# Reading a nanobody interface, swap by swap

The surface this nanobody covers is made mostly of β-strands, with exposed hydrophobic side chains among polar and acidic ones. It belongs to a carboxypeptidase regulatory-like domain-containing protein from Bacteroidota, and the sequence may be just one domain of that protein. All structures here are computed, and every gain, loss or unchanged result is likewise an estimate rather than a measurement.

Target: MRKMRTLTIILTLATLATFTSCDCVQNVTGTVIDEQTEQPIQNAHVQKENKENDQADTDDKGNFEIMSISGGIFGCPPMTIIVSKEGYESKTLEIDNAQHETIKLQKIE

Starting nanobody: DVQLQASGGGSVQAGGSLRLSCVASQNISSFDVVGWYRQVPGSQRERVALIFDDITLYAGSVEGRFTISRDNAKNSIYLQMNNLKPEDSAVYYCRAARRKAYWGQGTQVTVSS

Structure prediction before any mutation:
Amino acid sequence: MRKMRTLTIILTLATLATFTSCDCVQNVTGTVIDEQTEQPIQNAHVQKENKENDQADTDDKGNFEIMSISGGIFGCPPMTIIVSKEGYESKTLEIDNAQHETIKLQKIE
Amino acid sequence: DVQLQASGGGSVQAGGSLRLSCVASQNISSFDVVGWYRQVPGSQRERVALIFDDITLYAGSVEGRFTISRDNAKNSIYLQMNNLKPEDSAVYYCRAARRKAYWGQGTQVTVSS
């Protein structure tokens, strides 16, 4: 009976080793600017839709880089992000993986 | 505010090895992404290796030669660079990010043929 348990443990370990793949890492960059002045917006918040811990704030040039993990057997899907800043209308958009996008926010005033 | 101190660069001949270190002023486990980037003058800074959610990622040009790791107890991120090539010559920067990104000042790696 010990040989049967040992074989089961070996099979379990082999099964765990075969499940360590297929996740796709999304990597999206962009620049956030004021739509009218075209000046960069610092400290704008960027997050993946429905995954708020996948987030970044824009730097003093309005640039951001955001990373996420997407499930999928084939390819990396586009990332849907929400861009926000106090005093601006929030914007939700889809960005293809490994693309850089300029994102324009409209002031609320 | 977070400070990152990169070290371990230097000059080596092709085929040699170097180990870069990056020490953070705060607990490194609080960051979602840690990694190494490199830049050759006149070019954009490029991703070399990242740790994101315990997944390691490598640029294709360094895969199999470079190994990224982190030691949370020492607040450190490492890059082991083996079988170095002249094309690996660059200033190497560590980066750590959660909401904001923080950069080290860089360490020069020079590989002569």
């Amino acid at each position: 009976m010990r040989k049967m348990r040992t074989l089961t443990i070996i099979l379990t370990l082999a099964t765990l080793a075969t499940f360590t793949s297929c996740d796709c890492v999304q990597n999206v960059t962009g620049t956030v600017i004021d739509e009218q002045t075209e000046q960069p917006i610092q400290n704008a918040h960027v997050q993946k839709e429905n995954k708020e811990n996948d987030q970044a704030d824009t730097d003093d040039k309005g640039n951001f880089e955001i990373m996420s993990i997407s499930g999928g057997i084939f390819g990396c899907p586009p990332m849907t992000i929400i861009v926000s800043k106090e005093g601006y209308e929030s914007k939700t958009l889809e960005i293809d993986n490994a693309q850089h996008e300029t994102i324009k926010l409209q002031k609320i005033e | 505010d977070v400070q990152l101190q990169a070290s371990g660069g230097g000059s080596v001949q092709a085929g040699g090895s170097l180990r870069l270190s990056c020490v953070a002023s705060q607990n490194i486990s609080s960051f979602d992404v840690v990694g190494w980037y490199r830049q050759v003058p006149g070019s954009q800074r490029e991703r070399v290796a990242l740790i994101f959610d315990d997944i390691t990622l490598y640029a294709g040009s360094v895969e199999g030669r470079f190994t990224i790791s982190r030691d949370n107890a020492k607040n450190s991120i490492y890059l082991q660079m083996n079988n170095l090539k002249p094309e690996d010559s660059a200033v190497y920067y560590c980066r750590a990010a959660r909401r904001k990104a923080y950069w080290g000042q860089g360490t020069q790696v020079t590989v002569s043929s």

Residues are numbered sequentially along each chain, without an antibody numbering scheme. At the start, the binder's CDR2 loop, helped by V33 in CDR1, covers target V25, M67, S68 and I69. In CDR3, R99 lies along target H45, Q55 and D57, while K100 hydrogen-bonds to target N43. Framework residue Y37 hydrogen-bonds to target E65.

Each step makes swaps in the parent, the best design so far, and is judged against it. Swaps always refer to binder residues.

## Step 1. I55R + R99L

I55 rests against target I69. R99 lies along target H45, Q55 and D57, holding D57 by both a salt bridge and a backbone-to-backbone hydrogen bond. Predicted affinity is much lower, and the parent stays. The variant has no reliable pose. Disturbing CDR2 and CDR3 together may leave too little to hold it, but neither swap can be blamed alone.

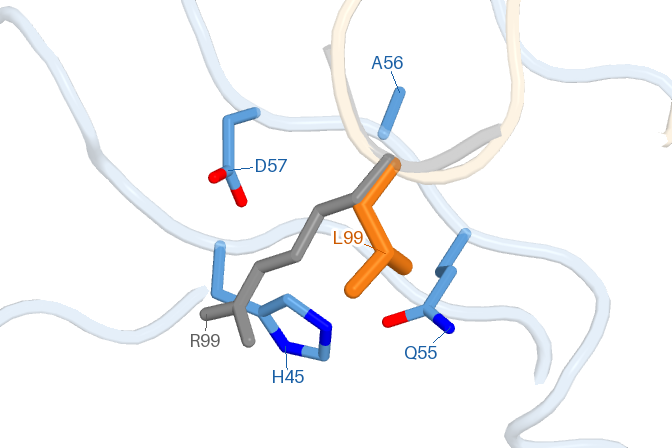
R99L laid onto the parent's pose near target H45, Q55 and D57, with the old side chain gray, the new one orange and target residues blue. Only one of the repeated predictions is pictured each time, with dashes for its possible hydrogen bonds; the text follows the consensus of the predictions, so the two can differ.

## Step 2. F52L + R99L

F52 spreads its ring over target V25, M67, S68 and I69, and R99 again gives up the charge that pairs with target D57. The pair has far lower predicted affinity and cannot be placed with confidence. Leucine offers less surface than phenylalanine, which may matter more when a salt bridge goes too.

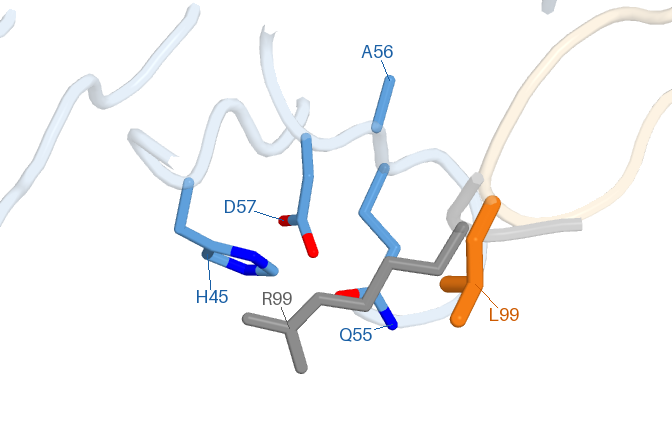
R99L beside target H45, Q55, A56 and D57.

## Step 3. I55R + R99S

The contact of I55 with target I69 changes again, while a small serine replaces the arginine lying along target H45, Q55 and D57. Predicted affinity is much lower, with no dependable pose. Serine probably covers little of that strand surface, though its effect is not isolated.

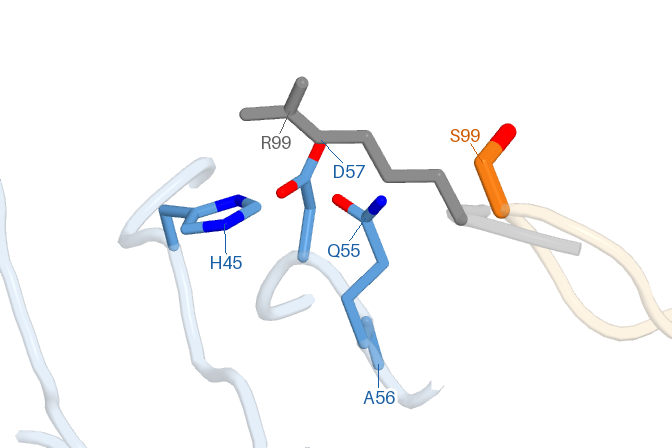
R99S with target H45, Q55, A56 and D57.

## Step 4. L50I + R95E

L50 touches target M67, and R95 only grazes target E65. The result is a far lower predicted affinity. No convincing pose emerges, but a glutamate near target E65 would plausibly be repelled. Isoleucine's branch close to the backbone could also alter the fit.

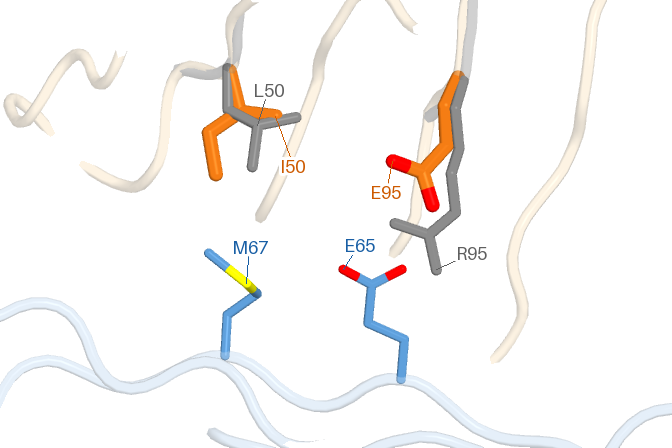
L50I + R95E laid onto the parent's pose beside target E65 and M67.

## Step 5. D53K + R95K

D53 sits against target I69, and R95 makes its faint contact with target E65. Predicted affinity is higher, and this variant becomes the parent.

K53 keeps the I69 contact and forms a salt bridge with target D54, while K95 forms one with target E65. Both lysines meet acidic partners, so better charge matching is the likely reason, although the credit cannot be divided.

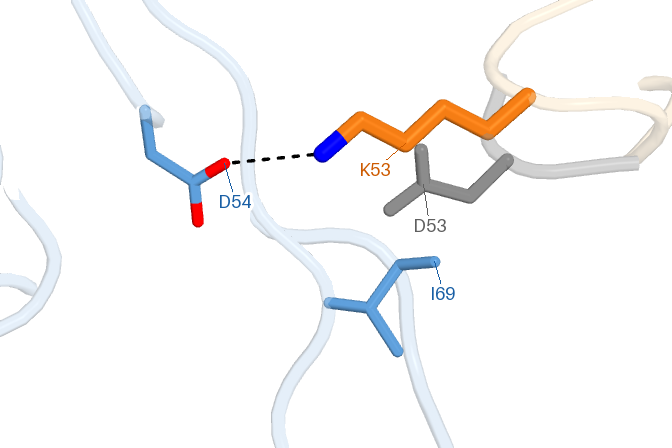
D53K next to target D54 and I69.

## Step 6. I55S + R99D

In the new parent, I55 touches target V25 as well as I69, and R99 still pairs with target D57. These swaps give much lower predicted affinity and no trustworthy pose. Serine removes hydrophobic surface, and aspartate would put a negative charge beside D57. Either could be costly.

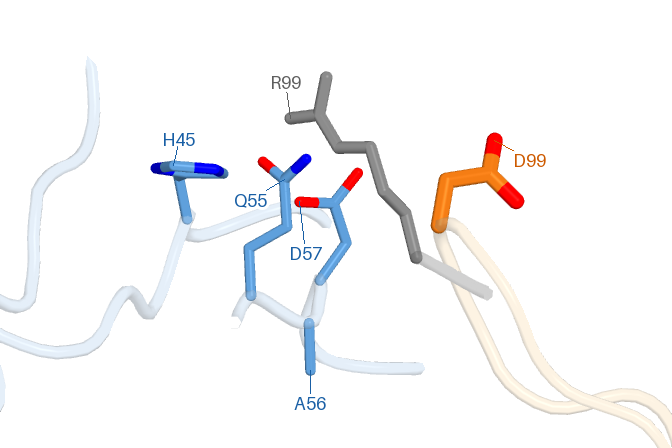
R99D laid onto the parent's pose near target H45, Q55 and D57.

## Step 7. K53V + R99G

K53 bridges to target D54 and touches I69, while R99 bridges to target D57. Predicted affinity is far lower, and the binder's position becomes uncertain. Both salt bridges are now impossible, and glycine has no side chain to cover the strand, which together probably explains the loss.

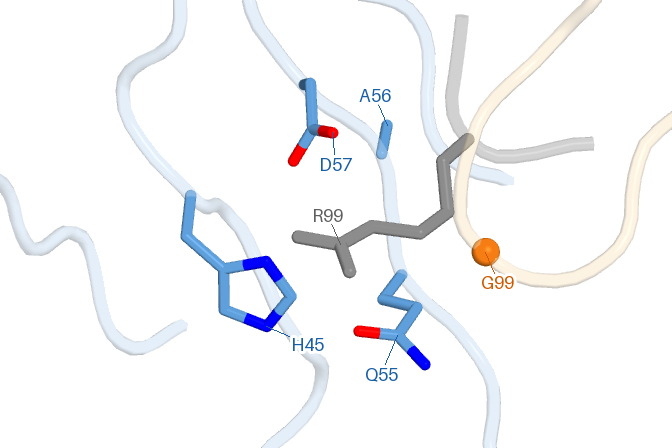
R99G beside target H45, Q55, A56 and D57.

## Step 8. L50M + K95I

L50 leans on target M67, and K95 pairs with target E65. Predicted affinity is about the same, so the parent is kept.

The binder adopts a different pose, with M50 still on M67 and I95 against target I69. New hydrophobic contact may offset the lost salt bridge. Because the pose moves, this says little about how dispensable K95 is in the parent.

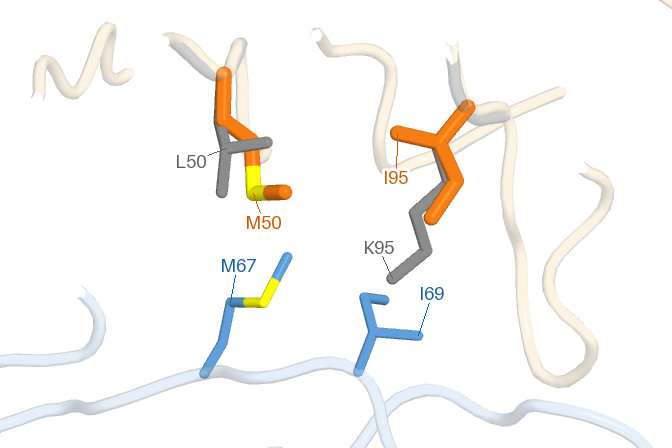
L50M + K95I near target M67 and I69, with the old binder laid onto the new pose.

## Step 9. K53N + R99M

Neutral side chains replace K53 and R99, the partners of target D54 and D57. Here predicted affinity is much lower, and no pose is well supported. Methionine keeps much of arginine's length, but that apparently does not suffice when both charge pairs are removed.

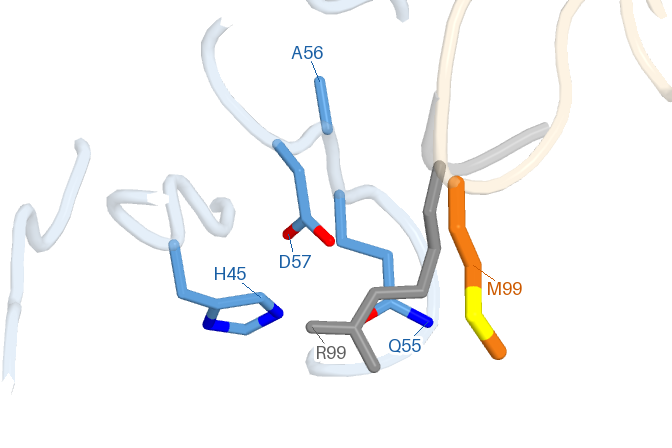
R99M laid onto the parent's pose by target H45, Q55 and D57.

## Step 10. I55V + K100D

I55 contacts target V25 and I69, while K100 has no persistent partner in this parent. The variant's predicted affinity is far lower, without a reliable pose. The parent's contacts hardly explain so large a loss. Valine trims just one carbon, so repulsion between the new aspartate and the acidic target surface may contribute.

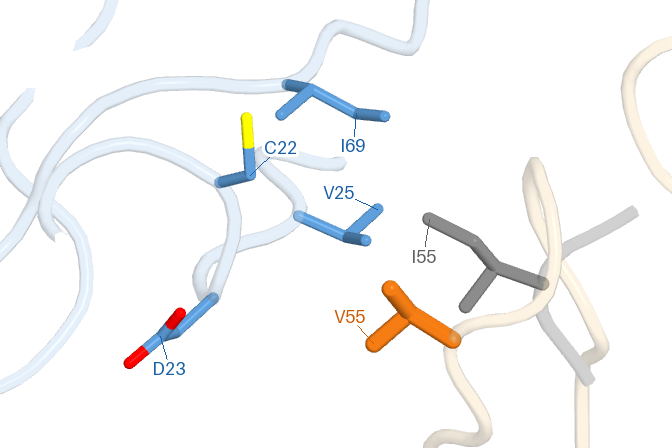
I55V among target C22, D23, V25 and I69.

## Step 11. F52Y + R99K

Both swaps are conservative. F52, over target V25, M67, S68 and I69, gains a hydroxyl, and R99 keeps its charge beside target D57. Predicted affinity is lower, and the pose is uncertain. The hydroxyl may suit the hydrophobic patch poorly, or lysine may fail to reproduce arginine's broad contact.

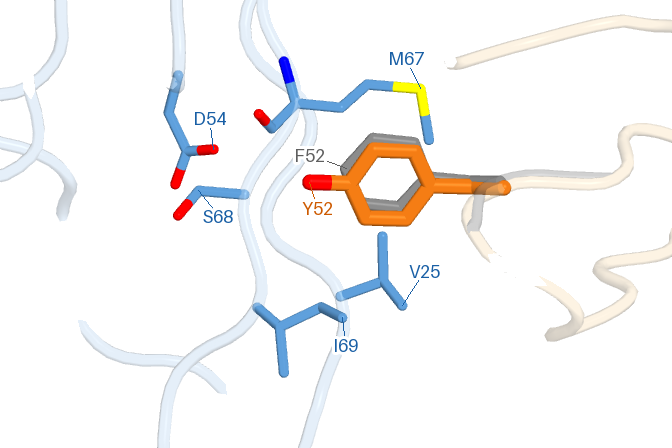
F52Y laid onto the parent's pose near target V25, M67, S68 and I69.

## Step 12. V33A + I55R

V33 touches target M67, and I55 lies against target V25 and I69. This pair has higher predicted affinity and becomes the parent.

R55 keeps contact with I69 and reaches target D23, forming a salt bridge, while A33 only brushes M67. Elsewhere, R99 gains a hydrogen bond to target Q55, and K100 bonds to target N43 and touches D57. Binder Y37 and R47 lose their polar links to target E65.

Arginine seems suited to this spot, with a carbon stem for I69 and a charged tip for D23. I55R also appeared in steps 1 and 3, but with R99 replaced and a different parent, so its value probably depends on context. V33A may contribute too.

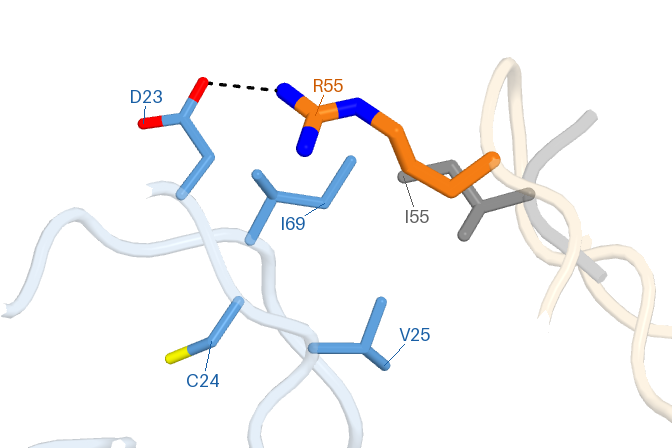
I55R with target D23, C24, V25 and I69.

## Step 13. D54G + R55Q

The binder's own D54 skims target I69, while R55 touches I69 and pairs with target D23. Predicted affinity is lower, and the parent stays.

G54 makes no lasting contact. Q55 lies against target V25 and I69, and A33 sits closer to target M67, but the D23 salt bridge is gone. That loss is the likely cause, though glycine may also loosen the loop.

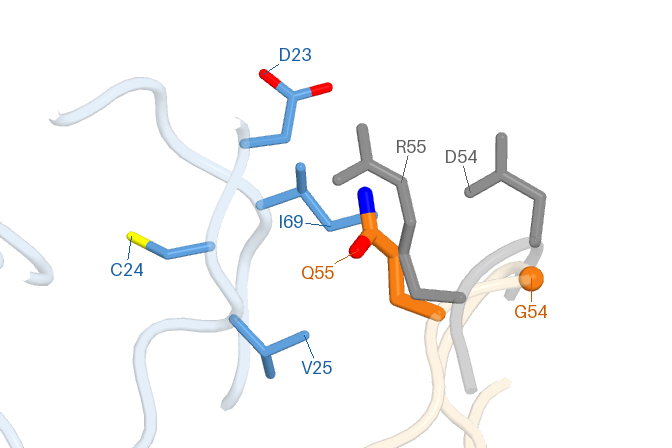
D54G + R55Q near target D23, C24, V25 and I69.

## Step 14. L50V + F52H

L50 now just grazes target M67, whereas F52 still covers target V25, M67, S68 and I69. A much lower predicted affinity follows, with no credible pose. Histidine is smaller and more polar than phenylalanine and probably covers this patch poorly. Shortening L50 may add to the cost.

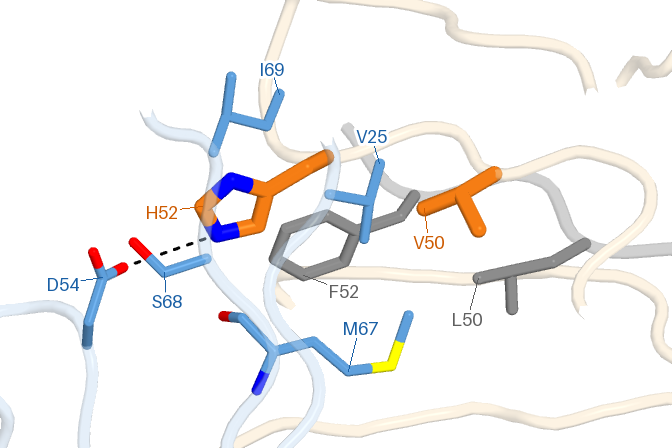
L50V + F52H beside target V25, M67, S68 and I69.

## Step 15. L57K + R99E

Binder L57 rests on target V25. R99 hydrogen-bonds to target Q55 and holds target D57 through both backbone and side chain. Predicted affinity is far lower, and the complex has no dependable arrangement. Both swaps look mismatched, placing a charge by hydrophobic V25 and an acid by acidic D57.

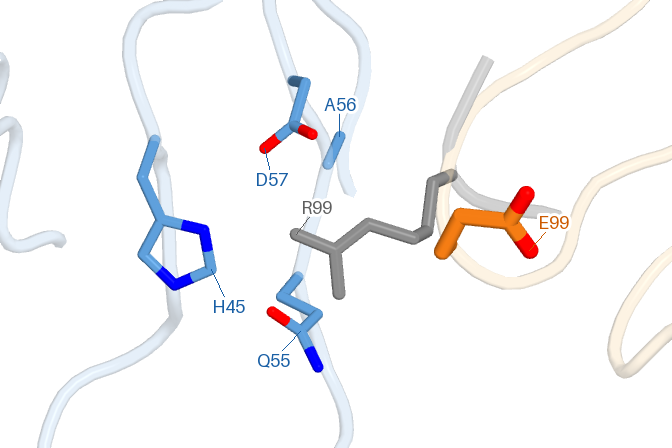
R99E with target H45, Q55, A56 and D57.

## Step 16. L57F + R99L

The same positions change: L57 on target V25, and R99 on target Q55 and D57. Predicted affinity is higher, making this the new parent.

F57 spans target V25 and I69. L99 lies along target Q55, A56 and D57, losing the salt bridge but keeping the backbone hydrogen bond to D57. Binder R47 and L50 now touch V25, while F52 leaves it.

So position 99 does not always need a charge, despite steps 1 and 2. With K53, R55, K95 and the larger F57 supporting the pose, leucine's hydrophobic contact may be enough. Whether R99L helps or is merely tolerated remains open.

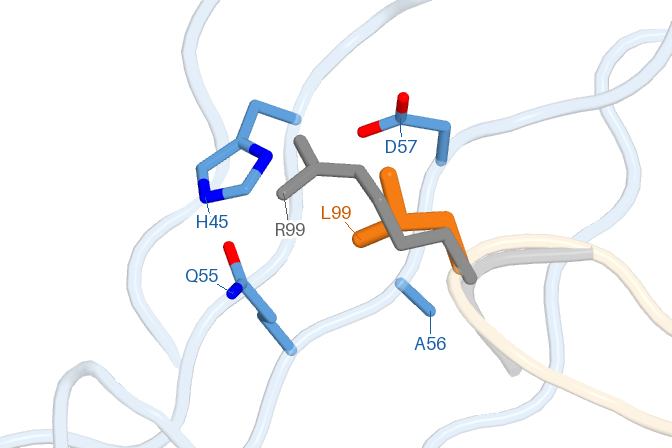
R99L alongside target H45, Q55, A56 and D57.

## Step 17. R98Q + K100L

R98 has no consistent target contact, while K100 hydrogen-bonds to target N43 and touches D57. Predicted affinity is essentially unchanged, and the parent is retained.

Q98 brushes target Q55, and L100 lies against target D57 and D59. The added surface contact may compensate for the lost hydrogen bond.

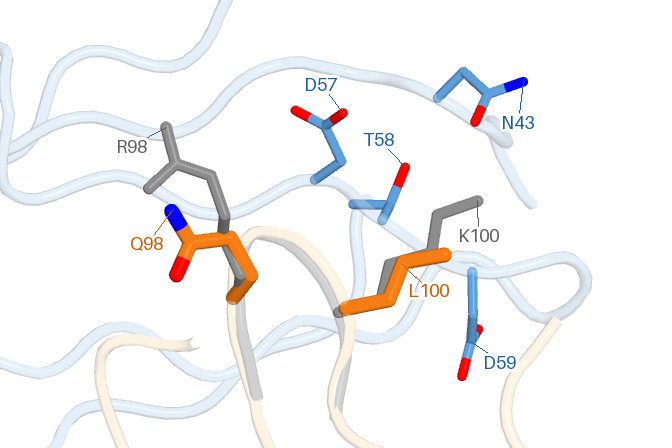
R98Q + K100L near target N43, D57, T58 and D59.

## Step 18. F52L + L99I

F52 covers target M67, S68 and I69, and L99 follows target Q55, A56 and D57. The two swaps leave predicted affinity much lower.

L52 keeps those contacts and adds target V25, and F57 reaches target C24. I99, however, only grazes D57 and loses the backbone hydrogen bond, while K100 loses both target N43 and D57. The damage is concentrated in CDR3, suggesting that isoleucine's β-branch disrupts the fit against the strand. A cost from F52L cannot be excluded.

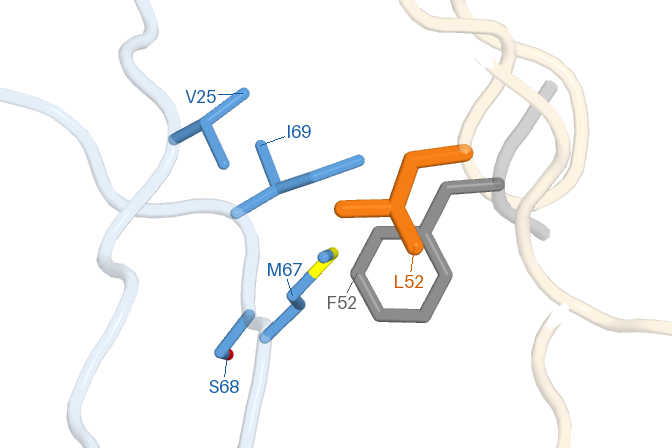
F52L against target V25, M67, S68 and I69.

## Step 19. R55M + K100L

R55 pairs with target D23 and touches I69, while K100 contacts target N43 and D57. Predicted affinity is far lower, with no reliable pose. K100L was tolerated alongside R98Q in step 17, so suspicion falls mainly on methionine's inability to pair with D23, in line with step 13.

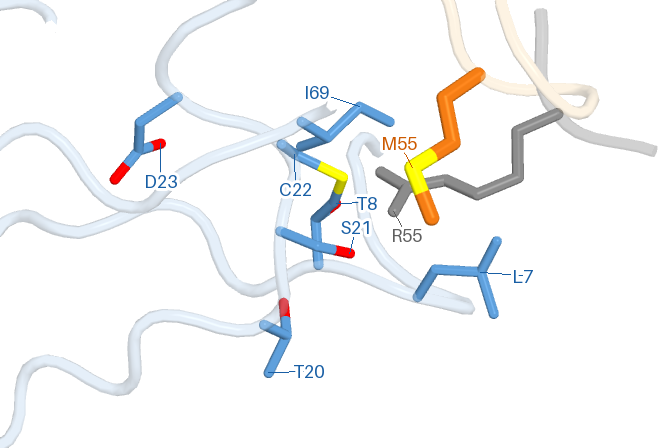
R55M with target C22, D23 and I69.

## The resulting design

The best design comes from step 16 and carries V33A + D53K + I55R + L57F + R95K + R99L. Its predicted affinity is much higher than the start's, although confidence in the modelled interface is only moderate.

Final nanobody: DVQLQASGGGSVQAGGSLRLSCVASQNISSFDAVGWYRQVPGSQRERVALIFKDRTFYAGSVEGRFTISRDNAKNSIYLQMNNLKPEDSAVYYCKAARLKAYWGQGTQVTVSS

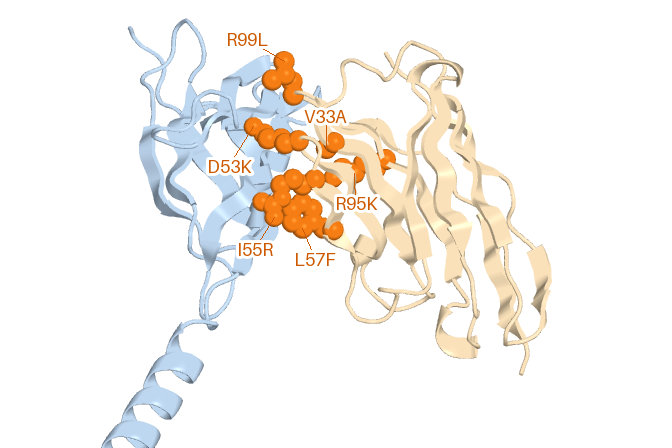
The whole final complex, with the target pale blue, the binder pale orange and side chains that differ from the start as orange spheres.

## What this target wants from a binder

The predictions favor hydrophobic cover over target V25, M67 and I69. Binder F52 covers M67, S68 and I69, F57 spans V25 and I69, and L50 and R47 add contact at V25. Every variant replacing F52 has lower predicted affinity, though each also carries another swap.

Around that patch, they favor long, positive side chains facing the target's acids: K53 for D54, R55 for D23 and K95 for E65.

In CDR3, they favor a residue at 99 that lies along the target strand and preserves the backbone hydrogen bond to D57. Arginine does this, as does leucine in the final setting. Position 100 appears more permissive, accepting lysine or, alongside R98Q, leucine.

The predictions argue against acids at binder positions 95, 99 and 100, tiny or β-branched residues at 99, and losing the charge of R55. Because all swaps come in pairs, these preferences are inferences and may shift with the rest of the interface.